# Nanobody variants against a glyoxalase from Suipraeoptans intestinalis

The nanobody covers a patch of strands and loops on a glyoxalase from Suipraeoptans intestinalis, where hydrophobic side chains lie beside lysines and accessible backbone groups. All structures and binding outcomes here are computed, and none has been measured.

Target sequence: MKLKNILIVAEDLERSKRFYRELFGLSVILDSDSKVILMEGLVLQKRTGWEEEVGRPVLWGHHGGELYFEEKEIEAFVKKLERYEPPVKYLTRLDEGDPARKMVRFYDPDQTVIEVGVPMQR

Starting nanobody, numbered sequentially along the chain: QVQLVESGGGLVQAGGSLKVSCAASGRTSSLLAVAWFRQAPGKEREFVSGIFKNGNIIYADSVKGRFTISRDNTKNTVSLQMDSLKPEDTAVYYCAAVTDILSAILEAEDFDYWGQGTQVTVSS

Predicted starting complex, target first:
Amino acid sequence: MKLKNILIVAEDLERSKRFYRELFGLSVILDSDSKVILMEGLVLQKRTGWEEEVGRPVLWGHHGGELYFEEKEIEAFVKKLERYEPPVKYLTRLDEGDPARKMVRFYDPDQTVIEVGVPMQR
Amino acid sequence: QVQLVESGGGLVQAGGSLKVSCAASGRTSSLLAVAWFRQAPGKEREFVSGIFKNGNIIYADSVKGRFTISRDNTKNTVSLQMDSLKPEDTAVYYCAAVTDILSAILEAEDFDYWGQGTQVTVSS
């Protein structure tokens, strides 16, 4: 058994494609009317098609999960993040967390929680 | 309903270059991805590179910067240019194709159509 996909729901696929491409370099592999397959096994699913398929409304901002990314140049990443338009909504700014483990936590355009942290030293 | 035929394999010295090609025939307009896999003696078949219908490309880490995948839609051909070859690149190279994918994480079991393979041997 292999984990092949993590699916997140989006209201606007073009907005989310731009967000993940510009901030994380995640290219589109396959694009369809209701689903976008991105690099690294991330899938964007359009809200309306998803609600039809599962028969339940999407719950935004539920804080029931997060995407975690590693970035060794985290200060440079945060500068890029601060220039992103529209402005990103933060949960934890770089200067608000544990100084021994640099990280930033924020939302994607549909309130999916994202964390970016420095790689663990080995 | 899709047939794949590889060509261009051979013997090359380490540091050299070789190009392998995959000619597709049949219902090729339905293909969503074409990929190269390789299998060294005593090892499992491993992903090398793939190209999606929309033109996006993936490389395995072991070949990034040395291998270049390309597509010629007028000839229905996908090619793999292999530069800076190492003895570790010695393998049978397989072309594979698929009409429906659910993930960017490509593995051999995801592919429906396979060529016969072409041998690439890199001498030290």

In the starting model, the binder's CDR1 touches target Leu30, and CDR2 lies over target Val28, Ile29 and Met39. CDR3 meets target Lys2, Lys4 and Asn5, as well as Met39 to Gly41. Each variant is compared with the parent sequence, the best design up to that point. Residues belong to the binder unless assigned to the target.

## 1. L32V, E107D, D110W

If L32V, E107D and D110W are tested, the variant should come out far behind the parent sequence. In the parent, Leu32 rests on target Leu30, Glu107 forms salt bridges with target Lys2 and Lys4, and Asp110 also pairs with that Lys4. The variant has no reliable pose. Shortening one acid and removing the other may undo the charge pairing.

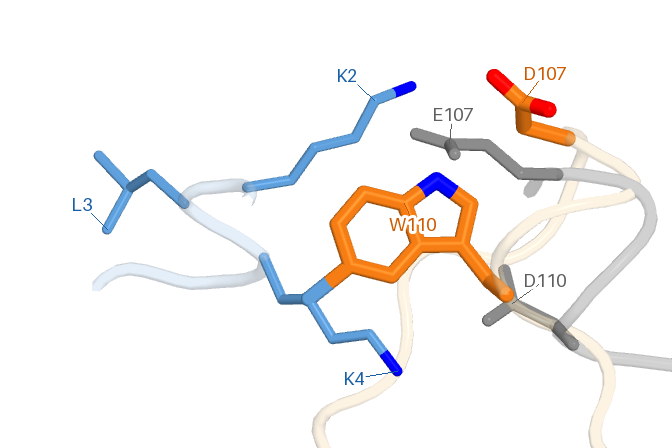
E107D and D110W near target Lys2 and Lys4, with old side chains gray, new ones orange and target residues blue. In every panel, a dashed line is a polar contact in that particular model; the text follows the consensus of the predictions, so the two can differ.

## 2. S103E, A104M, E107Q

With S103E, A104M and E107Q, predicted affinity falls sharply. The parent's Ser103 hydrogen-bonds to target Asn5 and the backbone of target Lys4, while Ala104 sits against target Met39. The variant cannot be placed with confidence. Longer side chains may crowd this close approach, and Gln107 lacks the charge for a salt bridge.

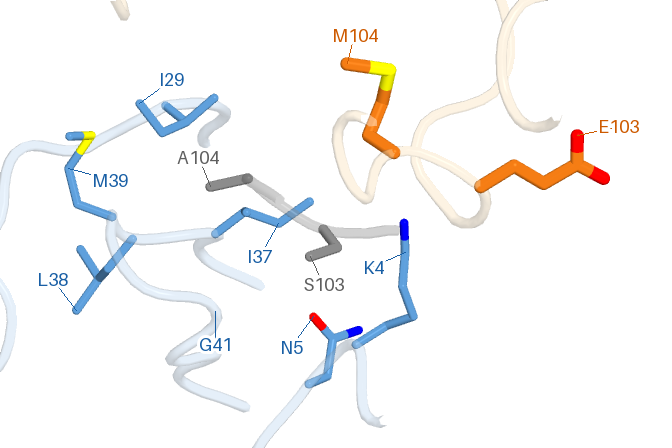
S103E and A104M laid onto the parent's pose, near target Lys4, Asn5 and Met39.

## 3. I57T, V98M, L102E

Following I57T, V98M and L102E, the complex is predicted to be more stable. Glu102 keeps the backbone hydrogen bond that leucine makes to target Asn5 and adds a salt bridge with target Lys35. Thr57 newly grazes target Met39, position 98 still makes no steady contact, and Leu32 loses contact with target Leu30. The new charge pair may explain the gain, although its effect is not isolated. All three replacements are carried forward.

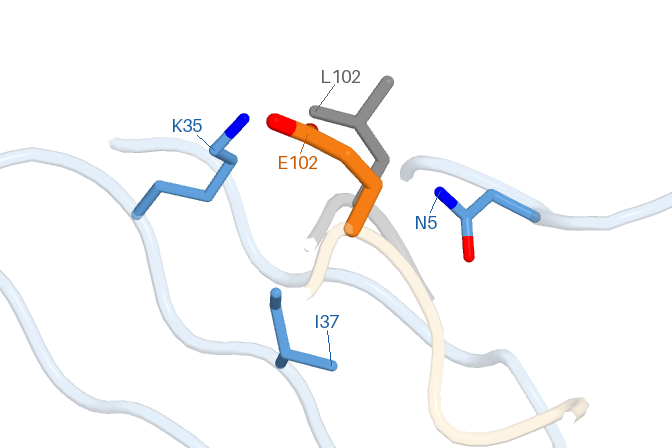
L102E beside target Asn5, Lys35 and Ile37.

## 4. F52Y, I101F, S103V

A variant carrying F52Y, I101F and S103V is expected to trail the parent sequence by a wide margin. In the parent, Phe52 lies against target Ile29 and Met39, and Ile101 against target Leu30. No dependable pose emerges afterward. Valine lacks the hydrogen-bonding hydroxyl of Ser103, and the larger aromatic side chains may fit poorly.

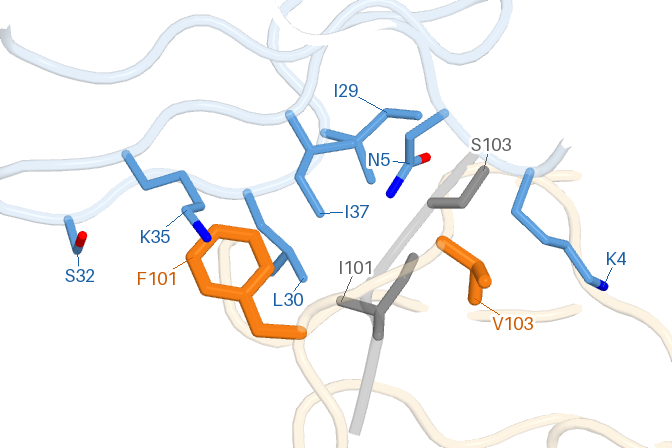
S103V and I101F near target Lys4, Asn5, Ile29 and Leu30.

## 5. F52W, S103Q, D110E

F52W, S103Q and D110E greatly lower the predicted affinity. Each enlarges a side chain that already meets the target, Phe52 at the hydrophobic patch and Ser103 and Asp110 at target Lys4. The new contacts are uncertain, but keeping aromatic, polar and acidic character appears insufficient when size changes.

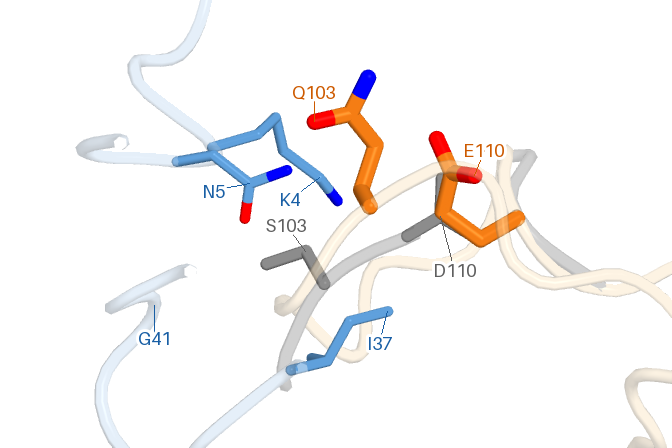
S103Q and D110E laid onto the parent's pose, near target Lys4 and Asn5.

## 6. N56D, E102L, S103P

After N56D, E102L and S103P, the modelled complex is much less stable and its geometry is unresolved. The parent's Asn56 only brushes the target. Leu102 cannot pair with target Lys35, yet the starting design accommodates it. Suspicion therefore falls more on Pro103, which has neither a hydroxyl nor a backbone NH, or on the new charge at position 56.

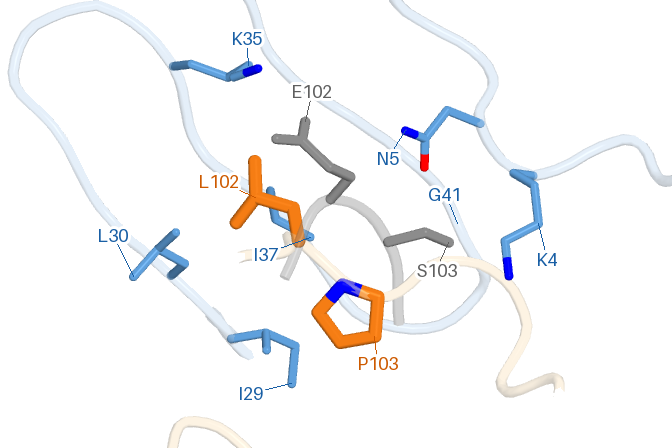
E102L and S103P laid onto the parent's pose, near target Lys4, Asn5 and Lys35.

## 7. S103P, E107R, D110S

If S103P, E107R and D110S are tested, the variant should fall far short of the parent sequence. All three original side chains engage target Lys4, and no convincing pose remains without them. Both acids are lost, and Arg107 would probably be repelled by the target's lysines.

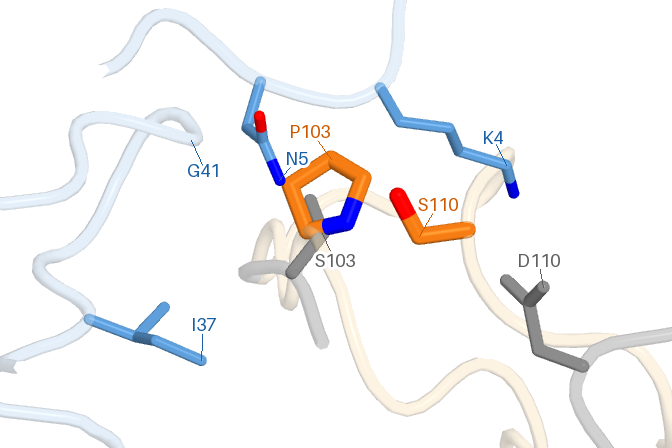
S103P and D110S near target Lys4 and Asn5.

## 8. F52D, I101V, E107M

For F52D, I101V and E107M, computed affinity is far lower, with no trustworthy placement. Aspartate would put a charge where Phe52 covers target Ile29 and Met39, valine offers less surface to target Leu30, and methionine cannot keep the salt bridges of Glu107. Any of these could contribute.

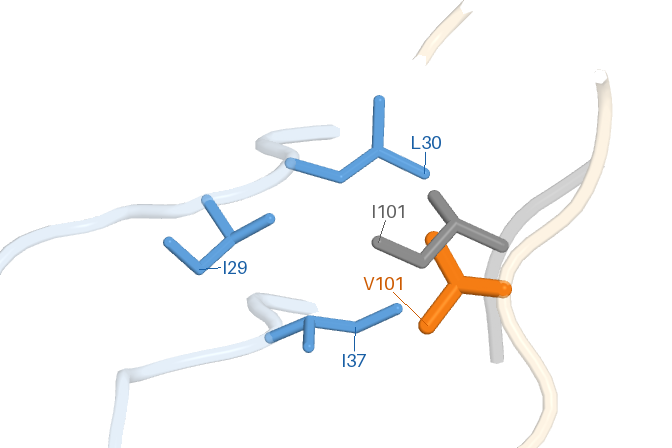
I101V laid onto the parent's pose, near target Ile29, Leu30 and Ile37.

## 9. F52L, I101L, S103T

Following F52L, I101L and S103T, predicted stability of the complex drops steeply. The parent's packing on target Ile29, Leu30 and Met39 gives way to an uncertain pose. Although the replacements are conservative, leucine lacks the flat ring of Phe52, and threonine's extra methyl group may disturb the hydrogen bonds at position 103.

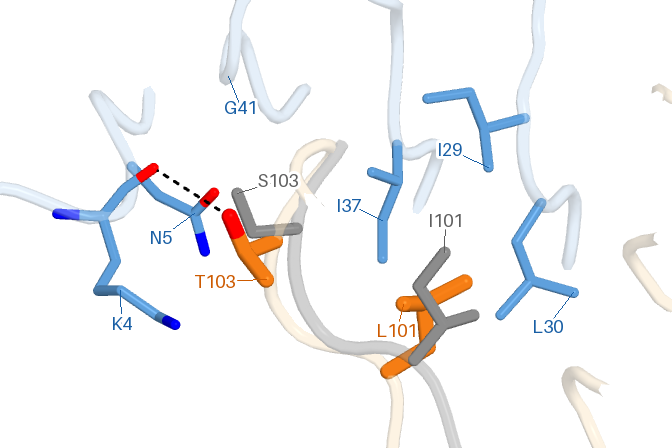
S103T and I101L near target Lys4, Asn5, Ile29 and Leu30.

## 10. F52I, E107Q, D110Y

With F52I, E107Q and D110Y, the design should rank far below the parent sequence. The ring over target Ile29 and Met39 is removed along with the acids facing target Lys2 and Lys4. No clear binding mode is found, plausibly because hydrophobic packing and charge pairing suffer together.

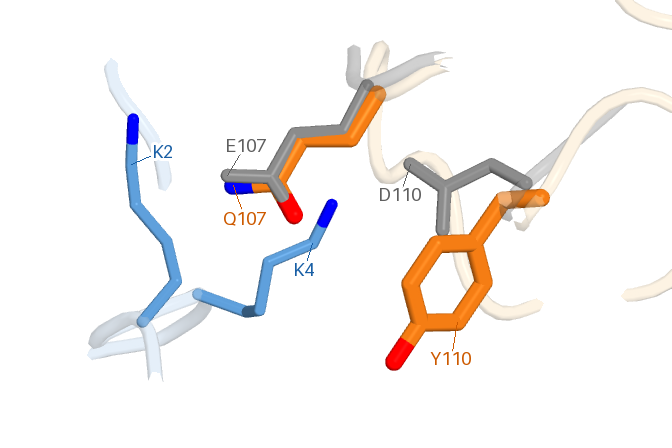
E107Q and D110Y laid onto the parent's pose, near target Lys2 and Lys4.

## 11. L32Q, I101L, A108P

L32Q, I101L and A108P raise the predicted affinity. Whereas Ile101 contacts target Leu30, Leu101 also reaches target Ile29, suggesting that its branching better suits this hydrophobic surface. Gln32 gains a faint contact with target Leu30, position 108 makes no steady contact either way, and Ile105 loses its packing on target Glu40. All three replacements enter the parent sequence. Because I101L also occurs in variant 9, that loss more likely reflects F52L or S103T.

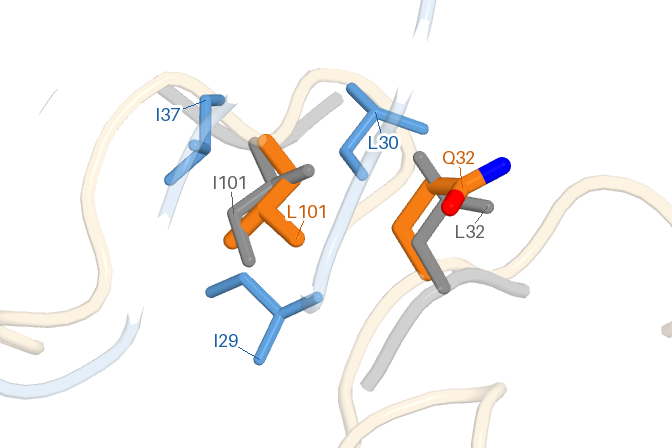
I101L and L32Q near target Ile29, Leu30 and Ile37.

## 12. Q32L, E102L, I105L

After Q32L, E102L and I105L, the complex is predicted to be far less stable, and its contacts cannot be assigned. In this parent, Glu102 bonds to target Asn5 through its backbone but no longer shows the salt bridge. Ile105 makes a backbone hydrogen bond to target Lys4 and fits against target Lys4 and Gly41. Leu32 and Leu102 both occur in the starting design, so the altered shape at position 105 is the likelier cause.

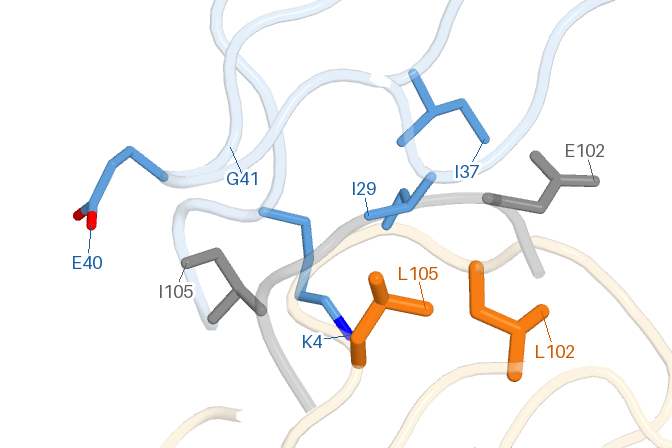
I105L and E102L laid onto the parent's pose, near target Lys4, Ile37 and Gly41.

## 13. F52T, N56D, S103K

If F52T, N56D and S103K are tested, the variant should finish far behind the parent sequence. Phe52 and Asn56 both lie on target Met39 in the parent, whereas the variant has no settled position. Threonine and aspartate probably suit that hydrophobic surface poorly, and Lys103 would bring a long, positive side chain beside target Lys4.

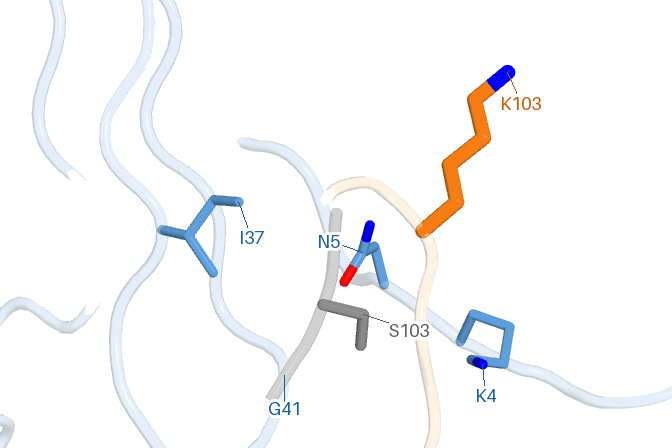
S103K laid onto the parent's pose, near target Lys4 and Asn5.

## 14. N56D, S103D, I105F

With N56D, S103D and I105F, modelled affinity falls heavily and the pose becomes unreliable. Ser103 and Ile105 both hold target Lys4 through hydrogen bonds and packing, which a carboxylate and a bulky ring may disrupt. Asp56 would also place a charge near target Met39.

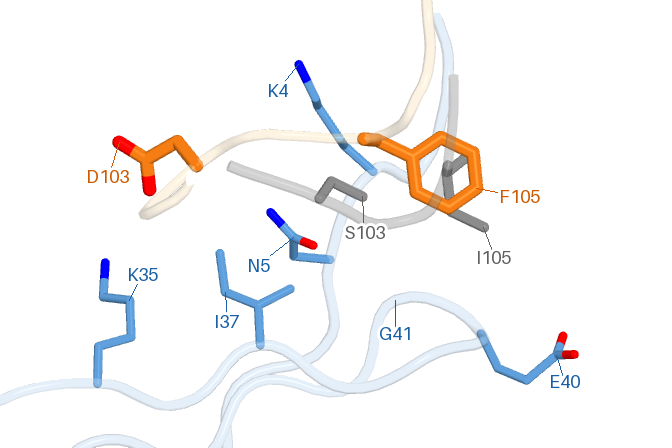
I105F and S103D near target Lys4, Asn5, Glu40 and Gly41.

## 15. Q32L, N54G, I105L

Following Q32L, N54G and I105L, the computed complex is much less stable, with no well-defined interface. The parent's Asn54 hydrogen-bonds to the backbone of target Val28 and touches target Ile29, and glycine has no side chain for either role. Q32L and I105L recur from variant 12, however, so the loss cannot be assigned to N54G alone.

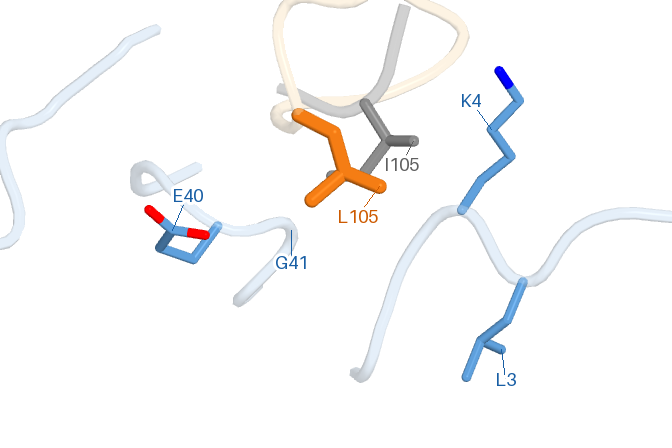
I105L near target Lys4, Glu40 and Gly41.

## 16. F52L, A104S, I105P

A variant with F52L, A104S and I105P is expected to lag far behind the parent sequence. Phe52 and Ala104 share target Met39, which a smaller and a more polar side chain may cover less well. Proline also lacks the backbone NH that Ile105 may use in bonding to target Lys4. No firm pose is available to check either explanation.

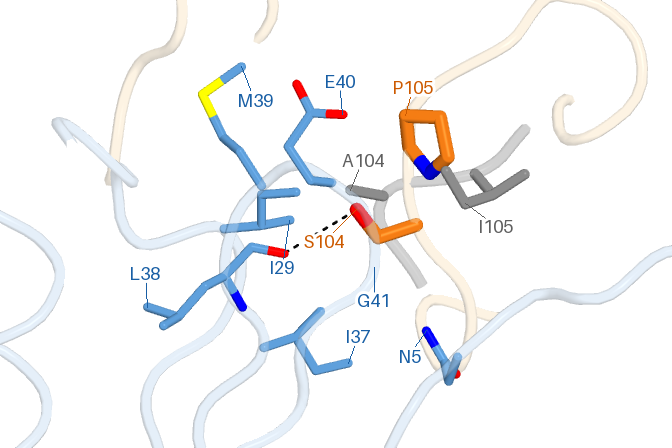
A104S and I105P near target Met39, Glu40 and Gly41.

## 17. Q32L, I58M, E102Y

For Q32L, I58M and E102Y, predicted affinity is sharply down and the binder's placement is uncertain. In the parent, Gln32 and Ile58 only skim target Leu30 and Met39, respectively, and Glu102 contacts target Asn5 through its backbone. These contacts do not explain so large a loss.

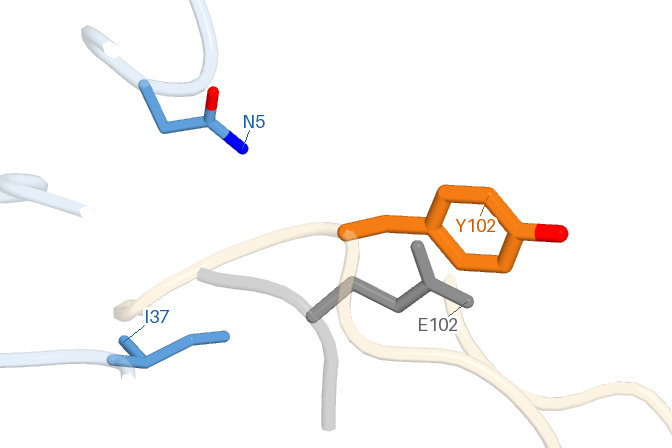
E102Y near target Asn5 and Ile37.

## 18. T28I, V34T, N56V

Following T28I, V34T and N56V, the complex is predicted to be more stable. Asn56 lies on target Met39, whereas Val56 settles against target Ser27 and Ile29, and Ile105 regains contact with target Glu40. Binder positions 28 and 34 make no steady contact before or after. A small hydrophobic side chain beside target Ile29 plausibly accounts for the gain, though indirect effects of the other replacements remain possible. All three are kept.

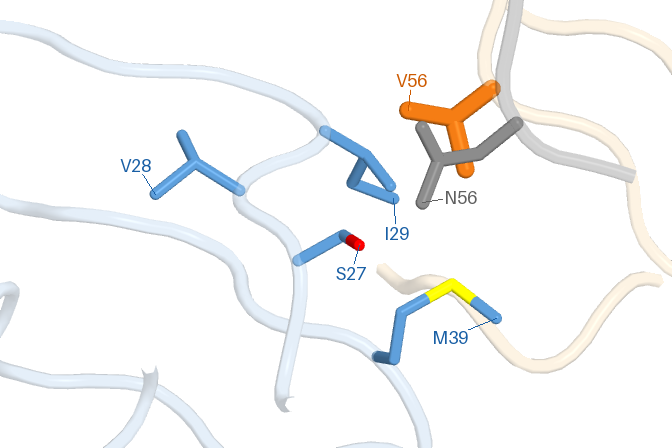
N56V near target Ser27, Val28, Ile29 and Met39.

## The resulting design and the target's preferences

Variant 18 is the best design overall, combining T28I, L32Q, V34T, N56V, I57T, V98M, I101L, L102E and A108P. It is predicted to bind far better than the starting nanobody, and its interface is modelled with moderate confidence.

Final sequence: QVQLVESGGGLVQAGGSLKVSCAASGRISSLQATAWFRQAPGKEREFVSGIFKNGVTIYADSVKGRFTISRDNTKNTVSLQMDSLKPEDTAVYYCAAMTDLESAILEPEDFDYWGQGTQVTVSS

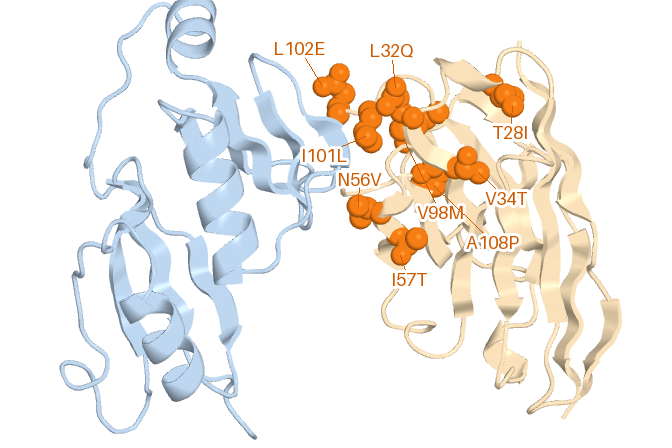
The final complex, with the target pale blue, the binder pale orange and side chains that differ from the start as orange spheres.

The predictions favor a CDR3 that fits closely along target Lys4 and Asn5. Ser103 supplies a small hydrogen-bonding side chain, the backbones of Glu102 and Ile105 add hydrogen bonds, and the branched Ile105 side chain meets target Lys4, Glu40 and Gly41. Acids are favored at positions 107 and 110, where glutamate pairs with target Lys2 and aspartate with target Lys4. Glutamate is also retained at 102, although its salt bridge to target Lys35 does not persist.

On the hydrophobic patch, the predictions favor Phe52, Val56 and Leu101 around target Ile29, with Ile58 and the small Ala104 against target Met39. Asn54 provides a polar link to the backbone of target Val28.

The predicted gains come from variants that adjust surrounding positions while preserving Phe52, Asn54, Ser103, Ala104, Ile105, Glu107 and Asp110. Every variant that alters one of these fares far worse, even with conservative replacements, though none is changed alone. The models therefore argue against exchanging the ring at 52, adding bulk or proline at 103 to 105, placing an acid at 56, or removing the acids that face the target's lysines.